# Shaping a Nanobody Against the Ribonuclease P Protein

A tryptophan sits in a helix at the very end of our target, the protein component of ribonuclease P from Planctomycetota. Its broad indole ring belongs to a site made mostly of loops, where prolines and leucines mix with charged and polar side chains. Every structure and binding effect discussed here is inferred by computation, not observed in an experiment.

The target sequence is: MNAQNEEHSPLAETPRLTFPPHFRIRSSLDFERIYAQKARFSDPVMLIFAAPNDLPHPRIGLSVSRRHGNSVKRHRLRRLLREAFRLEQHHLPVGIDFILIPGRETATATQADYRRSLVKLAQRAAERWR

The binder is a nanobody, and it starts as: QVQLQESGGGLVQPGGSLRLSCAASGSINSNTYVGWYRQAPGKQREPVAISYSGGITEYAEPVKGRFTISRDNAQNKVYLQMNSLKPEDTAVYYCWLAIRFGRRISWGQGTQVTVSS

The two are predicted to dock like this:
């Protein structure tokens, strides 16, 4: 039992740095719903579309198309986006679904750039519905 | 930053009842999700009950009909009434809180519930 220190609870001591399947958007209906919200936020690193959800956590979907490069480059981009979410998930707003799309600066952007961009753009999205 | 403190855990016989309380240091309002998770030894943490920002509640299947989540927003408290307790309910129970469209999720430190004859 760990009742003496809130900062050291099992749930708070180490953020979960995993990507649980239920945090992932896979349904085309969900993608369509999110795009239909027309809530778009971007910078040179990435573009996101956002829509409210009823969950106490964010979810993400990835949209990496042939315009972003060959299959090797697309796999790398998906990895960078997934890792940015995995590493930053506890800093993202709850109650929002995001679609993550690579931006124009894919050749020079680092993992840290993707992480900063995701957090900043997600915060802008949250302001839309506060 | 909201801080959470659970209480009310303990040892109880099968079929018994316990009421868990969770005191929040900050406001619980219409934009606040509150809930309870539990973690049994050697098992994954699992959700138990959620009180959504709109007041709708949801329960995990194993506890439906036996557990009731409630909240008192005026006093910044969340409760879990646990009836008809079974040995399978033995776990550490954690209160949690999230603010819709906010970046923060608060968790409590947990309270042990043991159901044993």
């Amino acid at each position: 039992m760990n009742a003496q220190n809130e900062e050291h609870s099992p749930l708070a001591e180490t953020p979960r740095l995993t990507f649980p399947p239920h945090f992932r958007i896979r349904s085309s209906l969900d993608f369509e719903r999110i795009y239909a919200q027309k809530a778009r936020f971007s910078d040179p690193v990435m573009l996101i579309f956002a829509a409210p959800n009823d969950l106490p956590h964010p979810r993400i979907g990835l949209s990496v198309s042939r315009r972003h490069g060959n299959s090797v480059k697309r796999h790398r981009l998906r990895r960078l986006l997934r890792e940015a979410f995995r590493l930053e998930q506890h800093h993202l707003p709850v109650g929002i679904d995001f679609i993550l799309i690579p931006g124009r600066e894919t050749a020079t952007a680092t993992q840290a750039d993707y992480r900063r961009s995701l957090v900043k753009l997600a915060q802008r999205a949250a302001e839309r519905w506060r | 930053q909201v801080q959470l403190q659970e209480s009310g855990g303990g040892l109880v016989q099968p079929g018994g009842s316990l009421r868990l309380s969770c005191a929040a240091s900050g406001s619980i309002n219409s934009n606040t999700y509150v809930g309870w998770y539990r973690q049994a030894p050697g098992k994954q943490r699992e959700p138990v009950a959620i009180s959504y920002s709109g007041g709708i509640t949801e329960y995990a299947e194993p506890v439906k009909g036996r557990f009731t989540i409630s909240r008192d927003n005026a006093q910044n408290k969340v409760y879990l009434q646990m009836n008809s307790l079974k040995p399978e309910d033995t776990a550490v129970y954690y209160c949690w809180l999230a603010i819709r469209f906010g970046r923060r999720i608060s968790w409590g430190q947990g309270t042990q519930v043991t159901v044993s004859s």

Residues are numbered sequentially along each chain, without an antibody numbering scheme. In the starting model, the binder's CDR3 runs along the target from His91 to Ile96, and its Phe101 reaches the tryptophan, Trp129. In CDR1, binder Tyr33 rests on target Asp54, Leu55 and Pro56. Each trial mutates the running best, initially this starting design, and is compared with it.

## 1. Phenylalanine 101 to leucine and arginine 103 to phenylalanine

This doubly mutated form of the binder is predicted to grip the target less tightly. Before the change, binder Phe101 packs against target Pro52, Gly95, Ile96 and Trp129, while its backbone hydrogen-bonds to Val94 and Arg130. Binder Arg103 lies against target His91 and Leu92.

The variant has no reliable modelled pose, so there are no new contacts to compare. Since both CDR3 positions change together, we cannot apportion the loss. The starting design remains the running best.

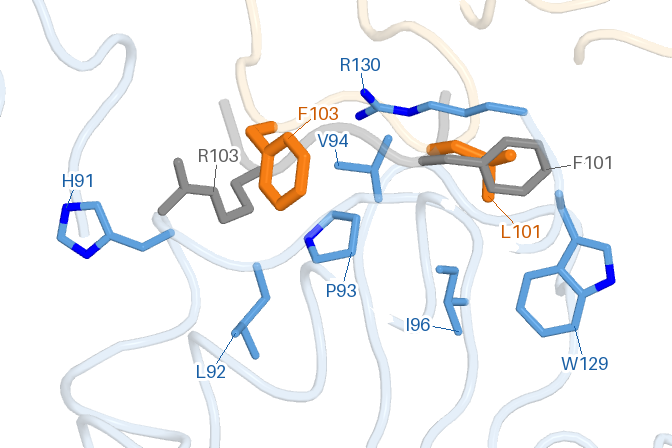
Phenylalanine 101 to leucine and arginine 103 to phenylalanine near target His91, Leu92, Ile96 and Trp129, with old side chains in gray, new ones in orange and target residues in blue. Throughout, dashed lines are the polar contacts of just the one model drawn; the discussion ignores those that don't recur across predictions.

## 2. Arginine 103 to tyrosine

Modelled in complex with the target, this variant appears to be a stronger binder. Tyrosine keeps the arginine's contacts with target His91 and Leu92 and adds Pro93 and Gln123. An uncharged ring plausibly suits this largely nonpolar stretch better than a charged side chain does.

The whole pose also shifts, bringing binder Pro47 and Ile50 onto target Phe19, and binder Trp96 onto target Leu17. Some of the benefit may therefore arise far from the mutation. Tyr103 is carried forward.

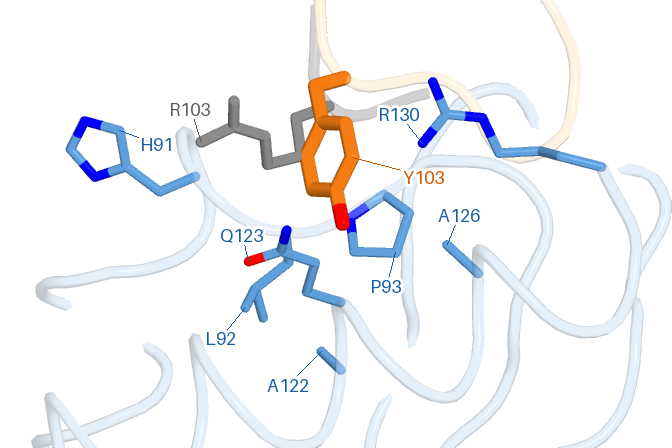
Arginine 103 to tyrosine, beside target His91, Leu92, Pro93 and Gln123.

## 3. Phenylalanine 101 to leucine

With this mutation alone, the binder is expected to hold the target less tightly than the running best. Leucine retains the backbone hydrogen bond to target Val94 and still meets Ile96 and Trp129. Its backbone even bonds to target Arg130, a link absent from the running best, but the packing against Pro52 and Gly95 is gone.

Both side chains are hydrophobic, so the likely difference is shape: leucine cannot cover as much surface as the flat ring. Phe101 stays.

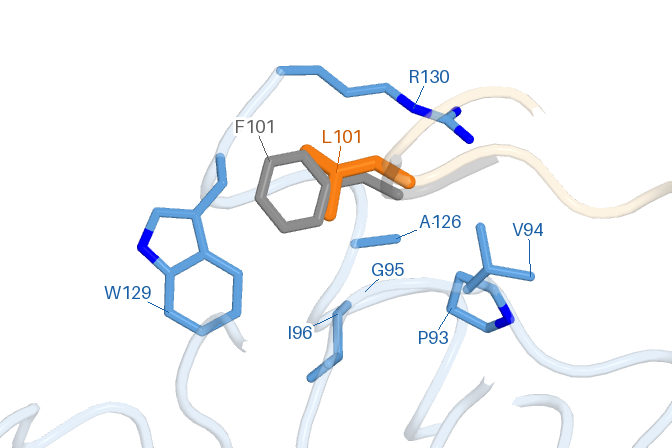
Phenylalanine 101 to leucine, among target Val94, Gly95, Ile96, Trp129 and Arg130.

## 4. Tryptophan 96 to glutamate

The predicted effect on binding is unfavorable. Trp96, in the binder's CDR3, touches both Leu17 and Pro56 of the target, whereas glutamate finds no lasting contact. A small carboxylate that prefers water is probably a poor substitute between two nonpolar residues.

The pose shifts as well. Binder Ala98 gains a contact with target Val94, but binder Tyr37 leaves target Pro15, and binder Pro47 and Ile50 leave target Phe19. This suggests that the tryptophan helps seat the whole face of the nanobody, and it is retained.

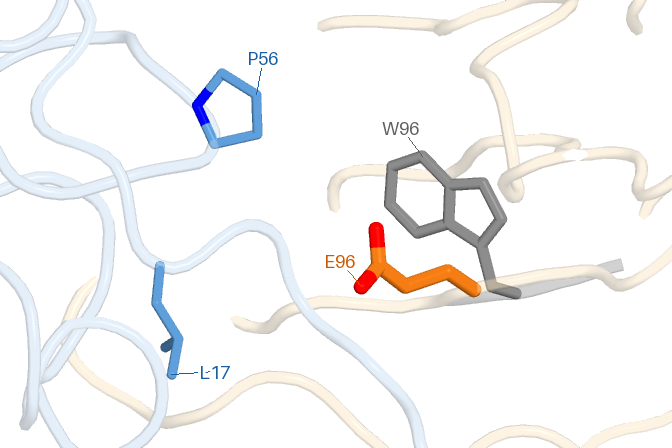
Tryptophan 96 to glutamate, with target Leu17 and Pro56.

## 5. Glycine 102 to serine

The serine form is computed to have a looser grip on the target. Both residues make the same backbone-to-backbone hydrogen bond with target Val94, and the added hydroxyl brings no new contact. Next door, however, binder Tyr103 loses its packing on target His91 and Leu92.

Serine may nudge this part of CDR3 without offering anything in return. Notice that a mutation can keep its own contacts while a neighbor's disappear. The running best is unchanged.

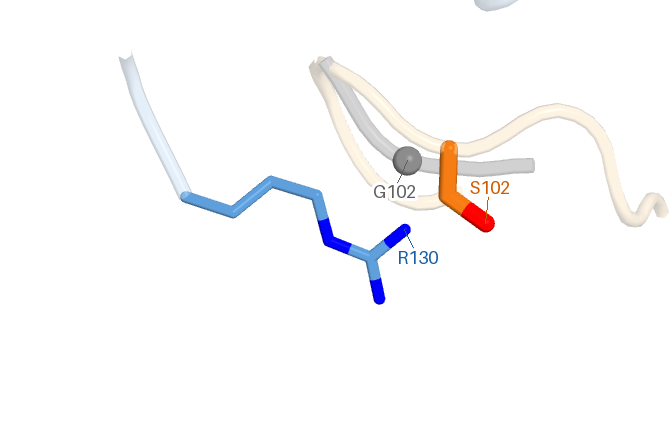
Glycine 102 to serine, near target Arg130.

## 6. Tyrosine 52 to leucine

In the modelled complex, this variant seems neither stronger nor weaker as a binder. Tyr52, in the binder's CDR2, only grazes target Thr18, Asp54, Leu55 and Pro56. Leucine settles against Pro56 alone.

One firmer nonpolar contact may be worth about as much as several glancing ones. With no clear gain, the running best keeps its tyrosine.

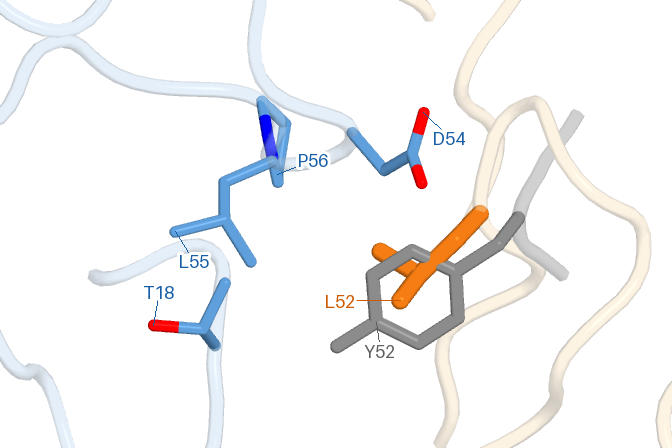
Tyrosine 52 to leucine, alongside target Thr18, Asp54, Leu55 and Pro56.

## 7. Tyrosine 59 to tryptophan

This variant is predicted to bind less tightly than the running best. Position 59 of the binder lies in CDR2 at the edge of the interface, and both rings merely brush target Phe19. Elsewhere, binder Tyr37 loses its contact with target Pro15.

The extra bulk buys no packing and may disturb the fit indirectly, although the local contacts do not show how. The mutation is dropped.

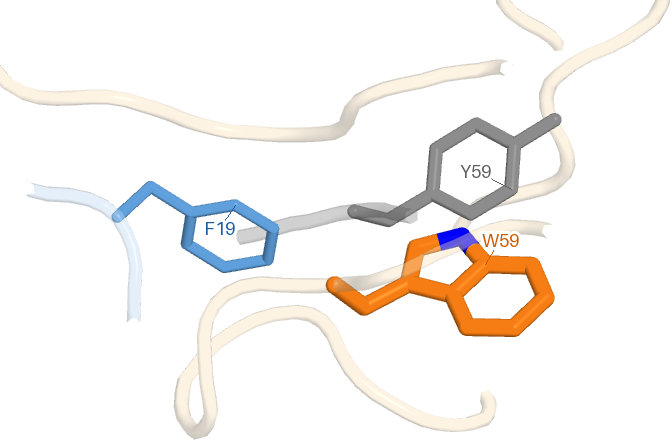
Tyrosine 59 to tryptophan, near target Phe19.

## 8. Tyrosine 33 to phenylalanine

For binding to the target, the computed effect is favorable. In the running best, the CDR1 tyrosine packs on target Asp54, Leu55, Pro56 and Val94 and hydrogen-bonds to the backbone of Leu55. Phenylalanine keeps the packing from Asp54 to Pro56 but gives up both Val94 and the hydrogen bond.

Those losses do not explain an improvement. One possibility is that the hydroxyl costs more to withdraw from water than its bond repays. Phe33 joins Tyr103 in the running best.

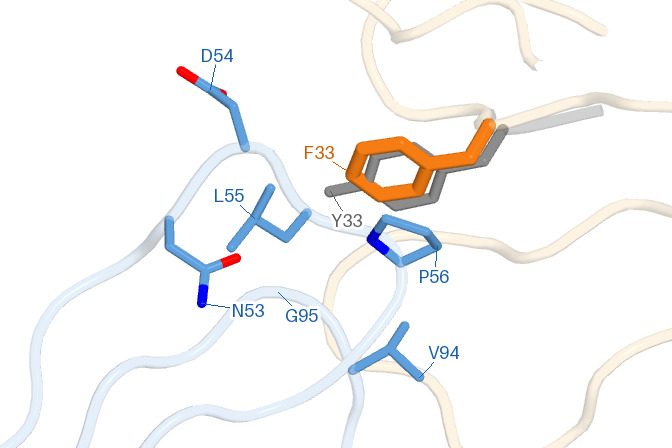
Tyrosine 33 to phenylalanine, by target Asp54, Leu55, Pro56 and Val94.

## 9. Tyrosine 59 to histidine

The histidine form of the binder is expected to grip the target more tightly. Like tyrosine, it makes only faint contact with target Phe19, so the contacts leave the gain unexplained.

Across the three residues seen here, the predictions improve as the side chain shrinks from tryptophan through tyrosine to histidine. That hints at a preference for less bulk, though polarity changes too. His59 is carried forward.

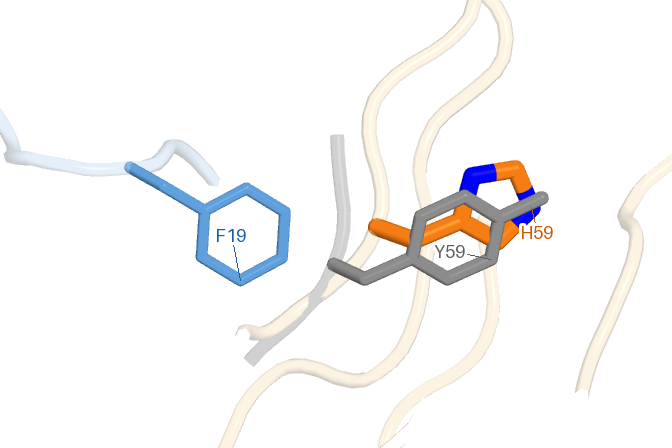
Tyrosine 59 to histidine, near target Phe19.

## 10. Glycine 102 to arginine and tyrosine 103 to valine

Modelled with the target, this double variant looks like a stronger binder. Binder Arg102 preserves the backbone hydrogen bond to target Val94 and adds packing against target Arg130. This brings two positive charges close together, normally a cost, although arginines can stack their flat ends when water is nearby.

Binder Val103 covers the same target residues as the tyrosine does: His91, Leu92 and Pro93. Farther away, binder Trp107 loses contact with target Leu17. Neither mutation is tested alone, so the credit belongs to the pair, and both enter the running best.

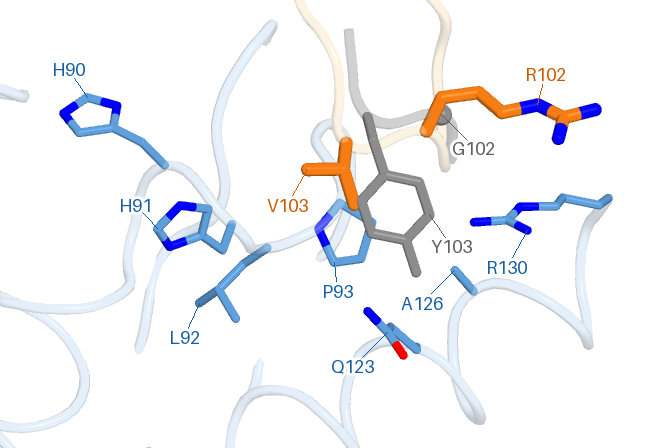
Glycine 102 to arginine and tyrosine 103 to valine, with target His91, Leu92, Pro93 and Arg130.

## 11. Arginine 100 to glutamine and phenylalanine 101 to tyrosine

This variant is computed to bind far less tightly than the running best. Beforehand, binder Arg100 only skims target Asn53, Asp54, Val94 and Gly95, while binder Phe101 packs against target Pro52, Ile96 and Trp129. Afterward, no dependable pose emerges.

Glutamine removes a positive charge near an aspartate, and tyrosine adds a hydroxyl to a nonpolar patch. Either could be costly, and this trial cannot separate them. Neither is kept.

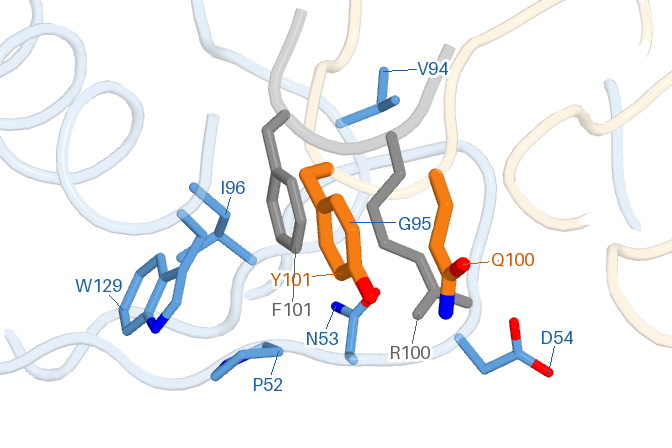
Arginine 100 to glutamine and phenylalanine 101 to tyrosine, with the variant laid onto the earlier design's pose near target Pro52, Asp54, Ile96 and Trp129.

## 12. Phenylalanine 101 to valine

The predicted effect on binding is strongly unfavorable. Valine keeps the backbone hydrogen bond to target Val94 and still touches Ile96 and Trp129. It packs against target Arg130 in place of the backbone hydrogen bond that the running best makes there, and it no longer reaches Pro52.

Leucine also loses Pro52, so the two results suggest that this patch needs the span of the phenyl ring. Phe101 remains.

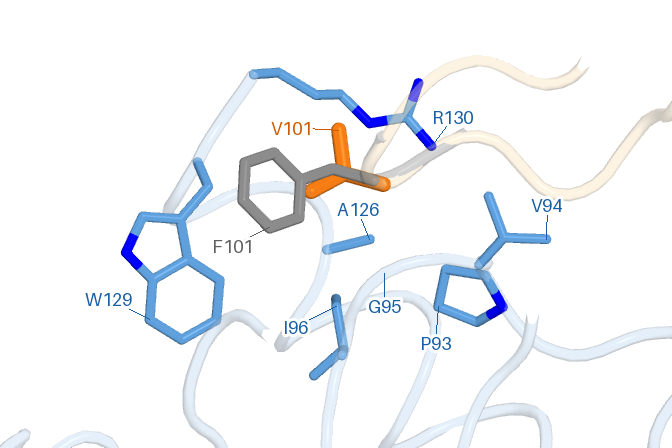
Phenylalanine 101 to valine, among target Val94, Ile96, Trp129 and Arg130.

## 13. Serine 53 to aspartate and glutamate 58 to aspartate

This form of the binder is predicted to have a much weaker grip. In the running best, these CDR2 residues have separate partners: Ser53 hydrogen-bonds to target Asp54, and Glu58 packs on target Phe19. The variant cannot be placed on the target with confidence.

An aspartate at 53 would trade a hydrogen-bond donor for a negative charge facing another negative charge, while the shorter side chain at 58 might fall short of Phe19. Both explanations remain conjectures, and both mutations are discarded.

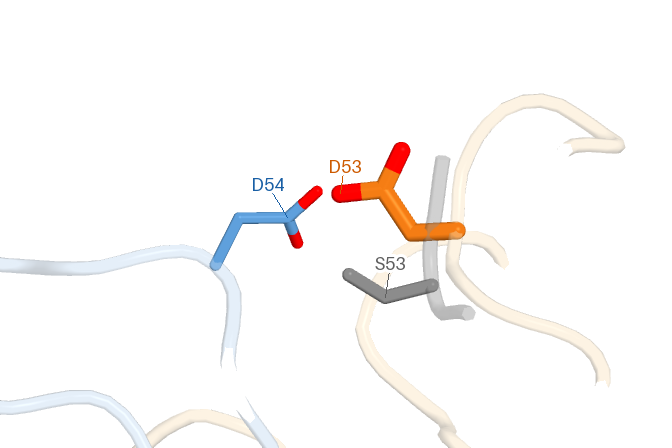
Serine 53 to aspartate beside target Asp54, with the variant laid onto the earlier design's pose.

## 14. Phenylalanine 33 to arginine and valine 103 to arginine

Modelling suggests that this variant is a far weaker binder. It replaces two nonpolar side chains: binder Phe33, on target Asp54, Leu55 and Pro56, and binder Val103, on target His91, Leu92 and Pro93. No trustworthy pose is found with the arginines.

Placing charges against two leucine- and proline-containing patches is plausibly expensive. Still, the starting design has a modelled pose with Arg103, so that residue need not prevent docking by itself. The running best stands.

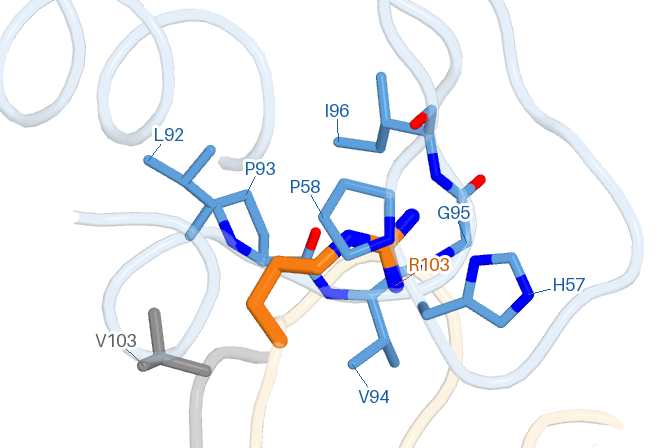
Valine 103 to arginine near target Leu92, Pro93 and Val94, with the variant laid onto the earlier design's pose.

## 15. Arginine 100 to tyrosine

This variant is expected to bind much less tightly than the running best, and its pose is unresolved. The arginine's light contacts with target Asn53, Asp54, Val94 and Gly95 hardly account for so large a loss.

In the starting model, however, binder Arg100 forms a salt bridge with target Asp54 and a hydrogen bond to the backbone of Asn53. Its charge may still matter at a distance, or it may help shape CDR3. Either idea also fits the variant containing Gln100. Arg100 is retained.

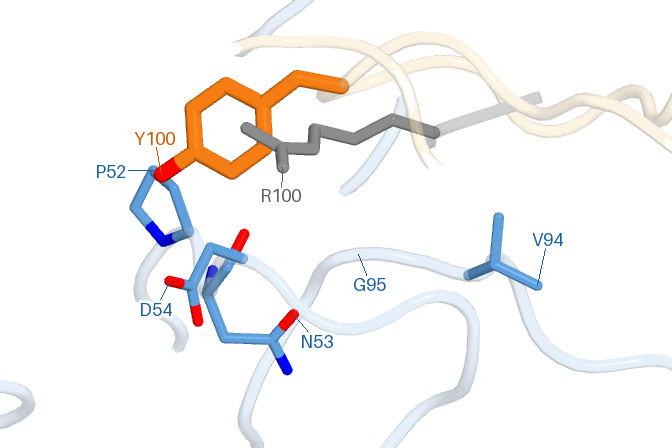
Arginine 100 to tyrosine, near target Asn53, Asp54, Val94 and Gly95.

## What this target wants

The best design overall comes from trial 10. Relative to the start, it carries tyrosine 33 to phenylalanine, tyrosine 59 to histidine, glycine 102 to arginine and arginine 103 to valine. It is predicted to bind far better than the starting design, with a confidently modelled interface.

Its sequence is: QVQLQESGGGLVQPGGSLRLSCAASGSINSNTFVGWYRQAPGKQREPVAISYSGGITEHAEPVKGRFTISRDNAQNKVYLQMNSLKPEDTAVYYCWLAIRFRVRISWGQGTQVTVSS

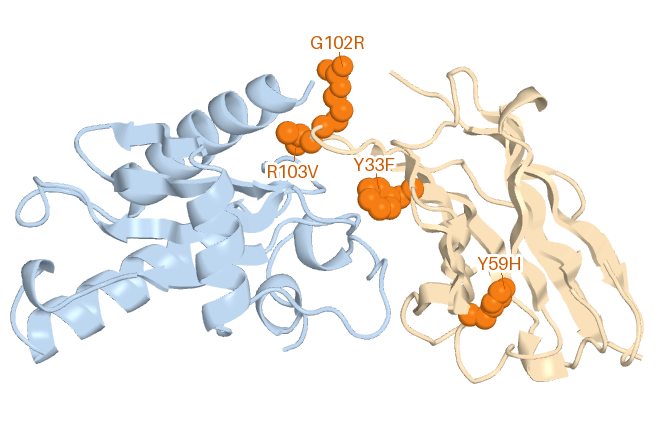
The whole final complex, with the target in pale blue, the binder in pale orange and the side chains that differ from the start as orange spheres.

The predictions favor a largely nonpolar interface centered on CDR3. Binder position 101 does best with phenylalanine, spanning target Pro52, Ile96 and Trp129, while the backbone at 101 and 102 bonds to target Val94. At binder position 103, the target's His91, Leu92 and Pro93 suit an uncharged packing residue: tyrosine, or valine when paired with Arg102.

Around target Pro56, the models favor the binder's aromatic Phe33 and Trp96, the latter also reaching target Leu17. Binder Pro47, Ile50, Glu58 and Ala60 gather around target Phe19, with histidine preferred at nearby position 59. Near target Asp54, the predictions support keeping the binder's hydrogen-bonding Ser53 and positively charged Arg100, while binder position 52 accepts either tyrosine or leucine.

The computed results argue against smaller aliphatic residues at binder position 101, glutamate at 96, serine at 102, tryptophan at 59 and replacing Arg100. With less certainty, because these changes come in pairs, they also discourage an acidic side chain facing target Asp54 and charged residues on the patches covered by binder positions 33 and 103.